User: The target is the regulatory protein RecX from Alicyclobacillaceae.

Target sequence: MSKIVDLRPSRKSTSFIEVECANGCIFRLLIQDVADLQLKLGQTIDETVLRDLRASESRALAWDAALRKLSRRSHTTQEMRQFLRGKEFSHDATEWVIEKFTEMKLLDDDALVADYIQRRQALQSKRALQYRLAQRGVNRGQIQKALSEFNDELAARALAEKYCRQRSLDHSLASQRKLLMYLQRKGFDYDICLRVAILDNDWDEPII

Starting minibinder: MSEEKIRLERLIDYLLEELKILLRFAAETEKRLGNSDNREERKQDRKILKELKKAIRKIYEEIVEPIKQIEEIEKRR

Computed backbone of the complex, before any changes:
Amino acid sequence: MSKIVDLRPSRKSTSFIEVECANGCIFRLLIQDVADLQLKLGQTIDETVLRDLRASESRALAWDAALRKLSRRSHTTQEMRQFLRGKEFSHDATEWVIEKFTEMKLLDDDALVADYIQRRQALQSKRALQYRLAQRGVNRGQIQKALSEFNDELAARALAEKYCRQRSLDHSLASQRKLLMYLQRKGFDYDICLRVAILDNDWDEPII
Amino acid sequence: MSEEKIRLERLIDYLLEELKILLRFAAETEKRLGNSDNREERKQDRKILKELKKAIRKIYEEIVEPIKQIEEIEKRR
């Protein structure tokens, strides 16, 4: 059996305390884990303590990497999962970190999605938003829930108004075709494109 | 922006908890130094205390960055 002979902050990361044993083994543990395990100088390491140290170390490196990533910007759970897997952390360590960071609100896909949509609701179609959120790894159910009250026709009319103003479009068939093609490129459904560009257009009203 | 501020506040809260733990460890080490006659124990405890003080300062410096980021978010409003 061995004893803990040193407990010192790590020079490699402010997240870690190094636990050195008399046999020369060194474990890098989260500061919170050292406190939770109540590790003390002179403590005898039996099989139970050794198991706890190994489990804590296996998770600590993934935790530190994830925390550093989140210190720079927000991420989805899938973006974080891909990052940790790319760093070759185990499945168990990766999923443990994601679960804990979600409990702490360091990861919050619903809030991130709501912010993403709010900032873009007059700039993009529902289909474009769905595509971009799916590329960030948001699951389909979360996307559909977040967009359940999205007004796609209102977005199309806002974009059409801006496009027509910027291009000085008149009432001609060529201008209607340009607007229709623009709305199609933005990802709006056929019926919305036709209604906004052709059928419900105010082209016949007095010139303002 | 609301989600960005919440994330940064949770990061600050986490770093503050780490800081509190290290401050407790430093207080415990200072108490051992005051109660020990053993030269080897005092030498080890002085080394530990020095390293704890360095870590405390580094965590404090890490807290400053998310505070600055929150201030930038609030200026956008």
């Amino acid at each position: 059996m061995s004893k803990i002979v040193d407990l010192r902050p790590s020079r490699k990361s402010t997240s870690f305390i190094e636990v050195e044993c008399a046999n020369g083994c060194i474990f890098r543990l989260l500061i919170q884990d050292v406190a939770d395990l109540q590790l003390k100088l002179g403590q005898t390491i039996d099989e139970t303590v050794l198991r706890d140290l190994r489990a804590s170390e296996s998770r600590a490196l993934a935790w530190d990497a994830a925390l550093r990533k989140l210190s720079r910007r927000s991420h989805t759970t899938q973006e974080m999962r891909q990052f940790l897997r790319g760093k070759e952390f185990s499945h168990d360590a990766t999923e443990w970190v994601i679960e804990k960071f979600t409990e702490m609100k360091l990861l919050d896909d619903d809030a991130l999605v709501a912010d993403y949509i709010q900032r873009r609701q007059a700039l993009q179609s529902k289909r474009a938003l769905q595509y971009r959120l799916a590329q960030r790894g948001v699951n389909r159910g979360q996307i559909q829930k977040a967009l359940s009250e999205f007004n796609d026709e209102l977005a199309a009319r806002a974009l059409a108004e801006k496009y027509c103003r910027q291009r000085s479009l008149d009432h001609s068939l060529a201008s209607q075709r340009k607007l229709l093609m623009y709305l199609q490129r933005k990802g709006f459904d056929y019926d919305i494109c036709l209604r906004v560009a052709i059928l419900d257009n105010d082209w016949d009203e007095p010139i303002i | 922006m609301s989600e960005e501020k919440i994330r940064l506040e949770r990061l600050i809260d986490y770093l503050l908890e780490e800081l509190k733990i290290l401050l407790r460890f430093a207080a415990e080490t200072e108490k051992r130094l005051g109660n020990s006659d053993n030269r080897e124990e005092r030498k080890q405890d002085r080394k530990i205390l020095k390293e704890l003080k360095k870590a405390i300062r580094k965590i404090y410096e890490e807290i400053v960055e998310p505070i600055k980021q929150i201030e930038e978010i609030e200026k956008r409003r």

Advisor: All structures and binding effects here are computed predictions, not experimental measurements.

User: Binder E18, in helix 1, only grazes target T14, S15 and I31. With E18M, is binding tightened or loosened?

Advisor: Tightened, by the look of the prediction. M18 packs against target I31 and Q32, and binder Y14 gains packing and a hydrogen bond with that glutamine. A flexible nonpolar chain probably suits I31 better than a carboxylate does. This variant becomes the parent for further edits.

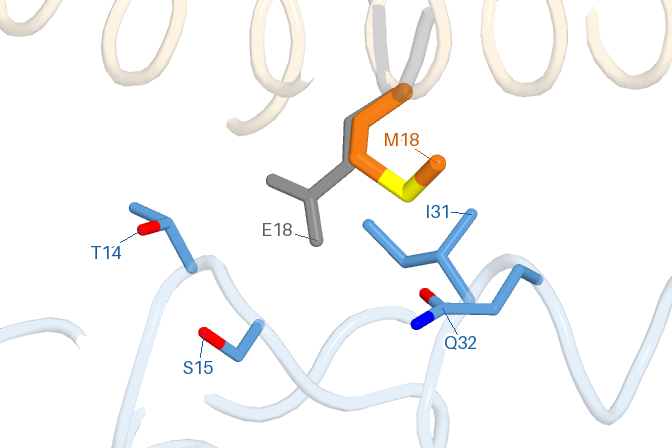
E18M beside target T14, S15, I31 and Q32, with the old side chain gray, the new one orange and target residues blue. Dashes in these pictures mark polar contacts in a single prediction; the text follows the consensus of the predictions, so the two can differ.

User: In helix 1, E3 hydrogen-bonds to target S74 and packs on A111 and L112. Binder R7 lies against target R73 and hydrogen-bonds to S74 and the L70 backbone, while binder R32 brushes target L41. Following E3D/R7E/R32P, how does the binder compare with the parent?

Advisor: It is predicted to bind far worse. The pose changes, and none of the new residues keeps a steady contact. Shortening, charge reversal and a helix-breaking proline could all contribute.

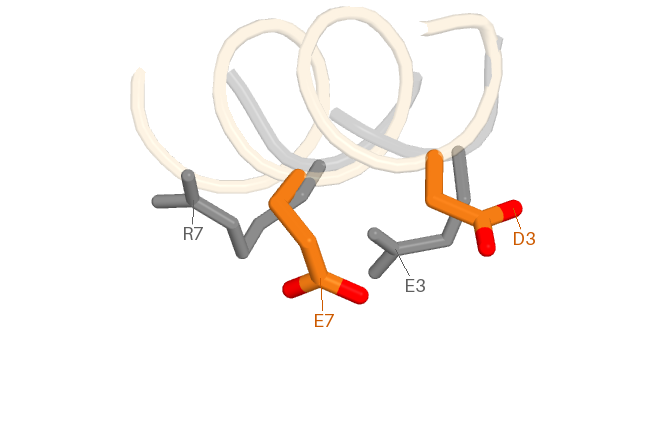
R7E and E3D, with the old binder laid onto the new pose and no target residue near enough to draw.

User: Binder F25, in helix 1, packs on target V34 and A35. Is F25I an improvement or a regression?

Advisor: A large predicted regression. I25 touches target L7 instead. Binder R24 and E28 gain hydrogen bonds to the target backbone, but packing on target L67 and Q32 is lost further along. The short, branched chain probably cannot fill the ring's space.

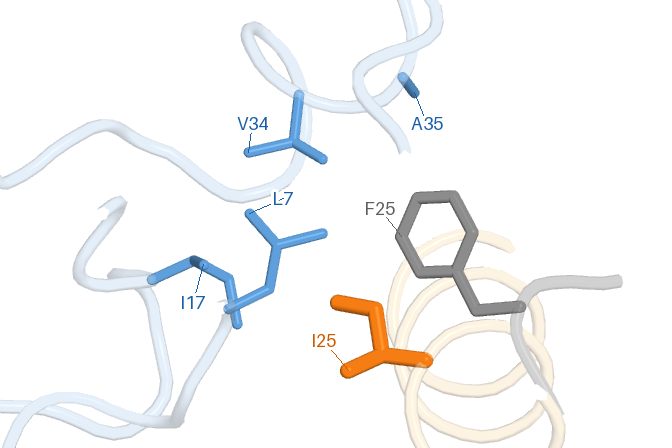
F25I with target L7, I17, V34 and A35.

User: Binder A55, in helix 2, sits against target P9. Does A55Y reduce affinity?

Advisor: Yes, the predicted affinity falls sharply, and no reliable pose emerges. Alanine likely fits where the helix runs close to the target, leaving no room for a ring.

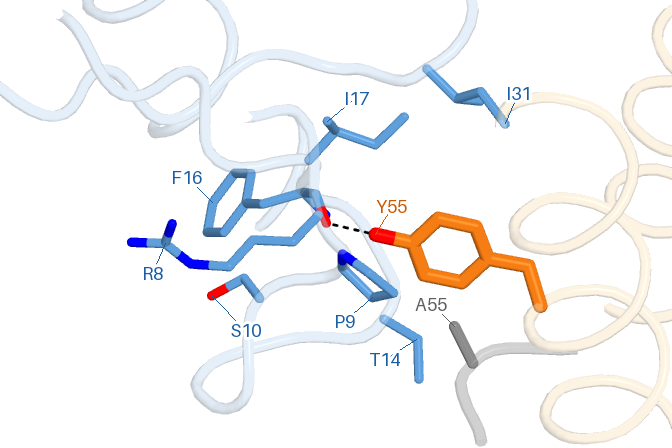
A55Y amid target P9, T14, I17 and their neighbors.

User: Binder E3 and R7 both hydrogen-bond to target S74, and Q69 in helix 2 skims target S71. What happens to binding with E3H/R7Y/Q69Y?

Advisor: It probably deteriorates greatly, as the model cannot place the binder with confidence. Losing the hydrogen bonds of R7 is a plausible cause, though the edits cannot be judged separately.

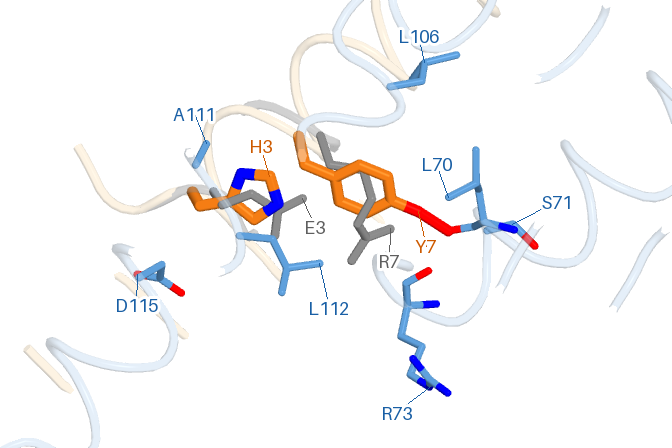
R7Y and E3H near target L70, S71, R73, A111 and L112.

User: Binder L52, in helix 2, packs on target P9. Should I prioritize L52I?

Advisor: There is no particular reason to, since predicted binding is about unchanged. I52 also rests on that proline, which seems to accept either nonpolar shape. The parent keeps leucine.

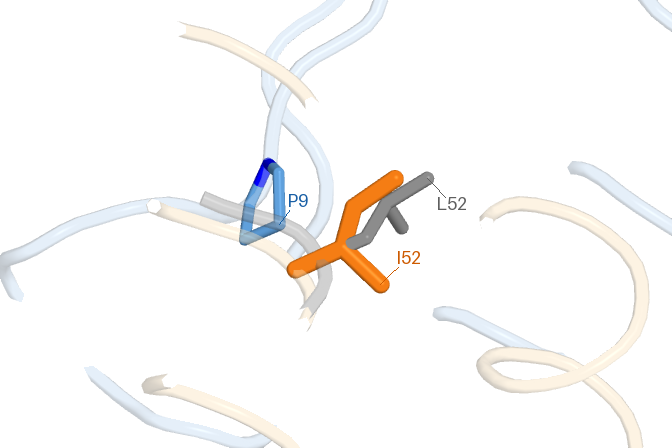
L52I next to target P9.

User: Binder I48, in helix 2, makes only glancing contact with target D6, L7 and L41. Does I48R tighten or loosen binding?

Advisor: It tightens it greatly in the prediction. R48 forms a salt bridge with target D6, hydrogen-bonds to the V5 backbone and packs on L41. Binder Q44 loses its own bond to that backbone, but arginine's reach and positive charge appear to more than repay this. I48R joins the parent.

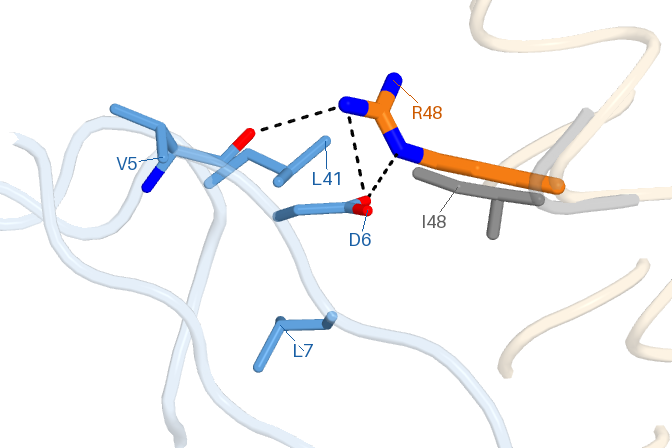
I48R with target V5, D6, L7 and L41.

User: Binder E40, in helix 2, has no lasting contact with the target. How does E40K compare with the parent?

Advisor: It is expected to bind comparably. The lysine finds no partner either, which probably explains why reversing the charge matters so little. The edit is not kept.

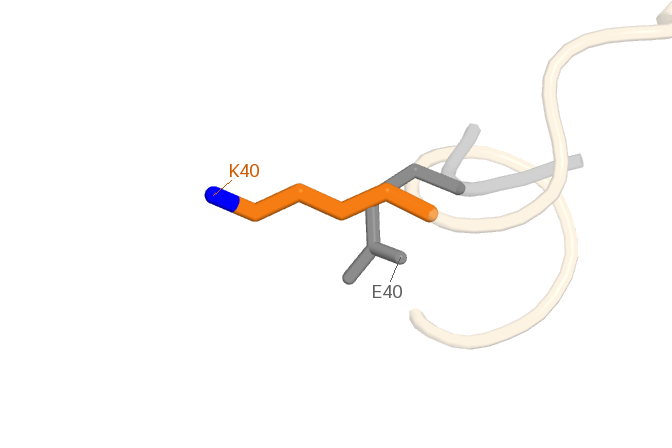
E40K, with no target residue close enough to draw.

User: Binder Y14, in helix 1, hydrogen-bonds to target Q32 and W63 and packs on both, as well as L67 and M104. Is Y14V a step forward or back?

Advisor: A predicted step back. V14 still touches target W63 and L67, but loses Q32, M104 and the hydrogen bonds. Binder M18 also slips off target Q32. Valine seems too small to span this patch.

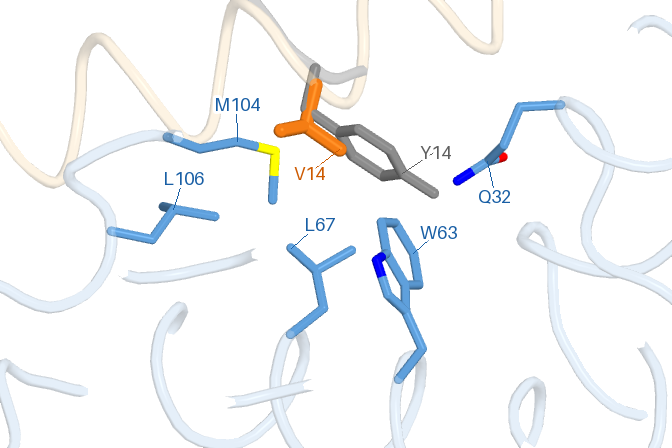
Y14V among target Q32, W63, L67, M104 and L106.

User: Does replacing that same tyrosine with arginine, Y14R, reduce affinity?

Advisor: Yes, heavily, according to the model, which finds no dependable pose. Arginine has the length, but would likely bury a charge against the largely nonpolar target W63, L67 and M104.

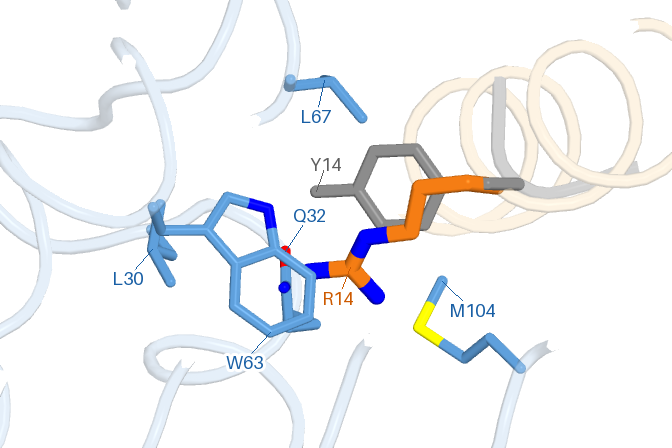
Y14R laid onto the parent's pose, near target Q32, W63, L67 and M104.

User: Binder Y14 covers that patch, M18 packs on target I31 and Q32, and I59 in helix 2 grazes target T14 and I31. What happens with Y14I/M18F/I59L?

Advisor: Binding probably deteriorates a great deal. I14 touches target L67, M104 and L106 but leaves W63 and Q32. F18 keeps the methionine's partners and adds target S15, while L59 hardly reaches target T14. Losing the ring at position 14 would fit the Y14V result, but the other edits may share the blame.

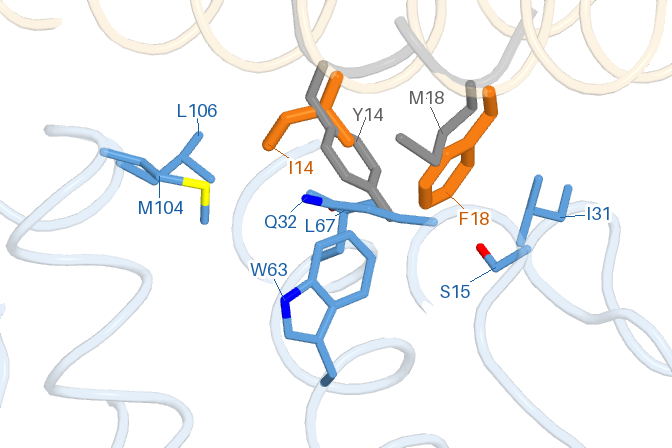
Y14I and M18F with target S15, I31, Q32, W63, L67, M104 and L106.

User: Binder R7 packs on target R73 and S74 and hydrogen-bonds to S74 and the L70 backbone. Should I prioritize R7D?

Advisor: No, predicted binding falls steeply and the pose becomes uncertain. Aspartate is short and cannot donate a hydrogen bond to a backbone carbonyl. Although target R73 is positive, this spot appears to want a long donor rather than an acid, consistent with both earlier variants that replaced R7.

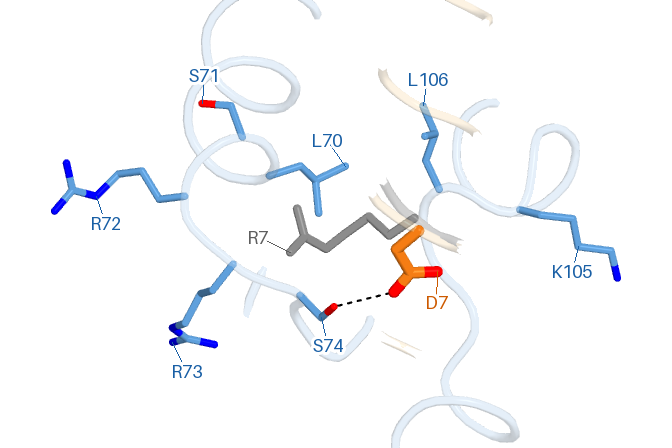
R7D beside target L70, S71, R73 and S74.

User: Binder R24, in helix 1, lies near the like charge of target K40, while binder E51 and L52 pack on target P9. With R24Y/E51Q/L52F, is binding tighter or looser?

Advisor: Tighter, the prediction suggests. Q51 and F52 stay on target P9, and Y24 makes no steady contact. Binder F25 trades target A35 for I17, and binder E28 loses a salt bridge to target K40. Less repulsion or a broader surface against the proline might help, but no edit can be credited alone. All three enter the parent.

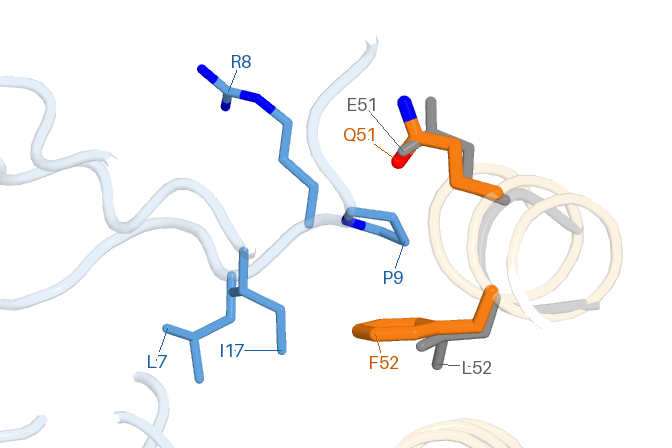
L52F and E51Q with target L7, R8, P9 and I17.

User: Binder L11, in helix 1, packs on target L67 and S71. How does L11K compare with the parent?

Advisor: Its predicted binding is far worse, even though K11 still touches target L67 and adds a hydrogen bond to S71. That bond probably cannot offset the cost of stripping water from a charge in a nonpolar spot.

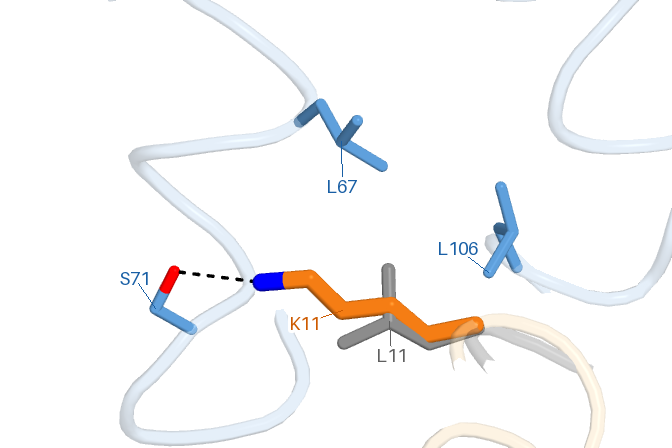
L11K near target L67, S71 and L106.

User: Binder E4, in helix 1, forms a salt bridge with target R119. Binder Y14 spans target Q32, W63, L67 and M104, and E62 in helix 2 packs on and hydrogen-bonds to target T14. Is E4Q/Y14H/E62P an improvement or a regression?

Advisor: A regression in the model. Q4 loses the salt bridge and P62 scarcely meets target T14. H14 retains target W63, L67 and M104, but loses Q32 and the hydrogen bonds, and binder M18 comes off target I31 and Q32. Any of these losses could matter, as could proline disturbing the helix.

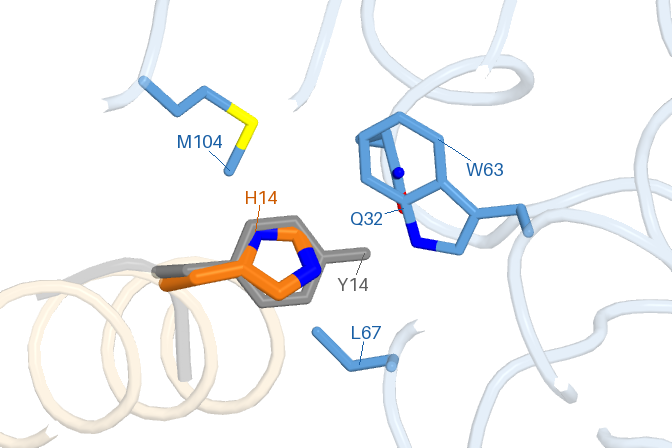
Y14H with target Q32, W63, L67 and M104.

User: Binder I59 only brushes target T14 and I31. Does I59H reduce affinity?

Advisor: No, predicted affinity stays about where it was. H59 packs on target T14, but this contact seems to add little. The parent retains isoleucine.

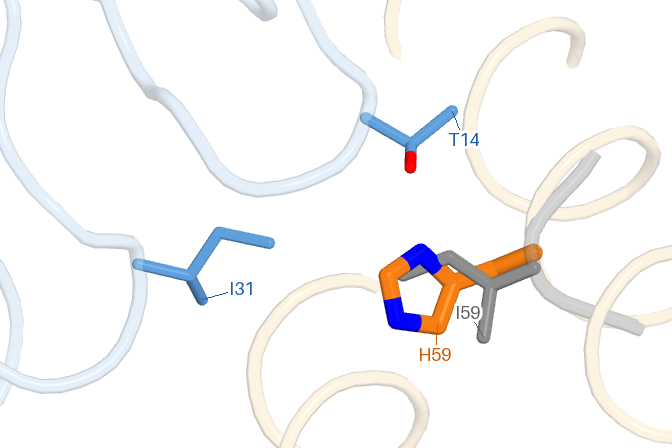
I59H beside target T14 and I31.

User: Binder Y14 both packs on and hydrogen-bonds to target Q32 and W63. What happens to binding with Y14F?

Advisor: It probably stays level. F14 loses the hydrogen bonds yet keeps the packing on target Q32, W63, L67 and M104. Set beside valine and arginine, this suggests that the large uncharged ring matters more than the hydroxyl. Tyrosine stays in the parent.

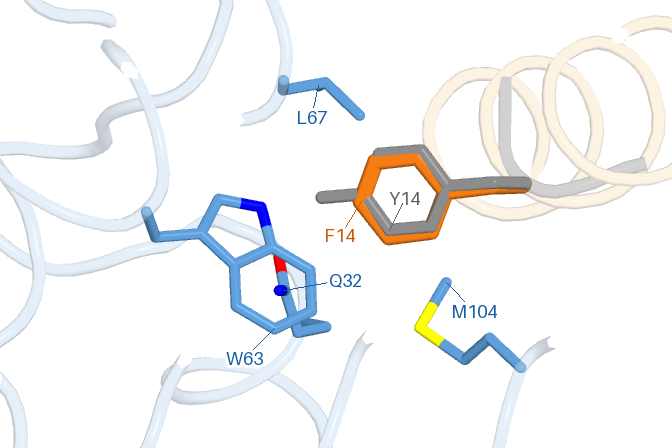
Y14F among target Q32, W63, L67 and M104.

User: Binder E3 hydrogen-bonds to target S74 and packs on A111, L112 and the similarly charged D115. Should I prioritize E3M?

Advisor: Not especially, as computed binding is much the same. M3 keeps that packing and adds target D108. Binder E4 exchanges its salt bridge with target R119 for hydrogen bonds to S74, so gains and losses may cancel. The edit is not carried forward.

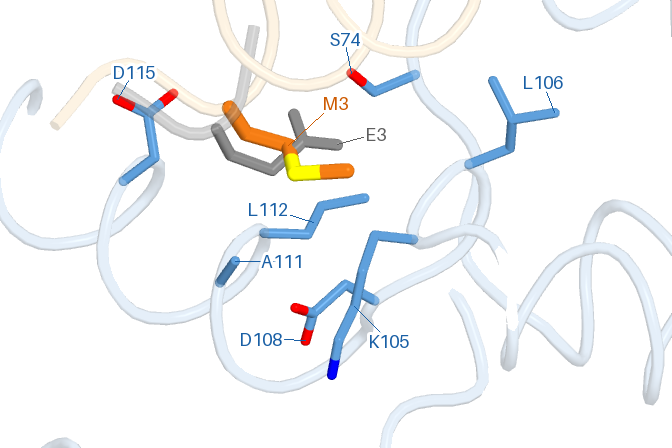
E3M near target S74, D108, A111, L112 and D115.

User: Which design comes out best overall?

Advisor: The one carrying E18M/R24Y/I48R/E51Q/L52F. It has a confidently modelled interface and is predicted to bind far better than the start.

Its sequence: MSEEKIRLERLIDYLLEMLKILLYFAAETEKRLGNSDNREERKQDRKRLKQFKKAIRKIYEEIVEPIKQIEEIEKRR

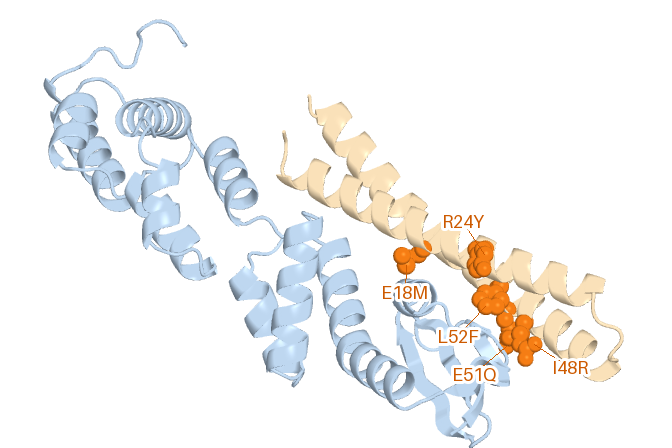
The whole final complex, with the target pale blue, the binder pale orange and side chains that differ from the start as orange spheres.

User: What does this target want from a binder?

Advisor: Along helix 1, the predictions favor arginine at position 7 for target S74 and the L70 backbone, leucine at 11 against target L67, and tyrosine or phenylalanine at 14 over target W63, L67 and M104. They also favor methionine at 18 against target I31 and Q32, and phenylalanine at 25 by target I17 and V34.

Along helix 2, they favor arginine at 48 to pair with target D6, a small residue at 55 and a nonpolar one at 52, both against target P9. Binder positions 3, 40 and 59 tolerate the single edits tried.

They argue against an acid at 7, positive charge at 11 or 14, small branched replacements for the rings at 14 and 25, and bulk at 55. Helical prolines appear only alongside other edits, but both such variants are predicted to bind worse.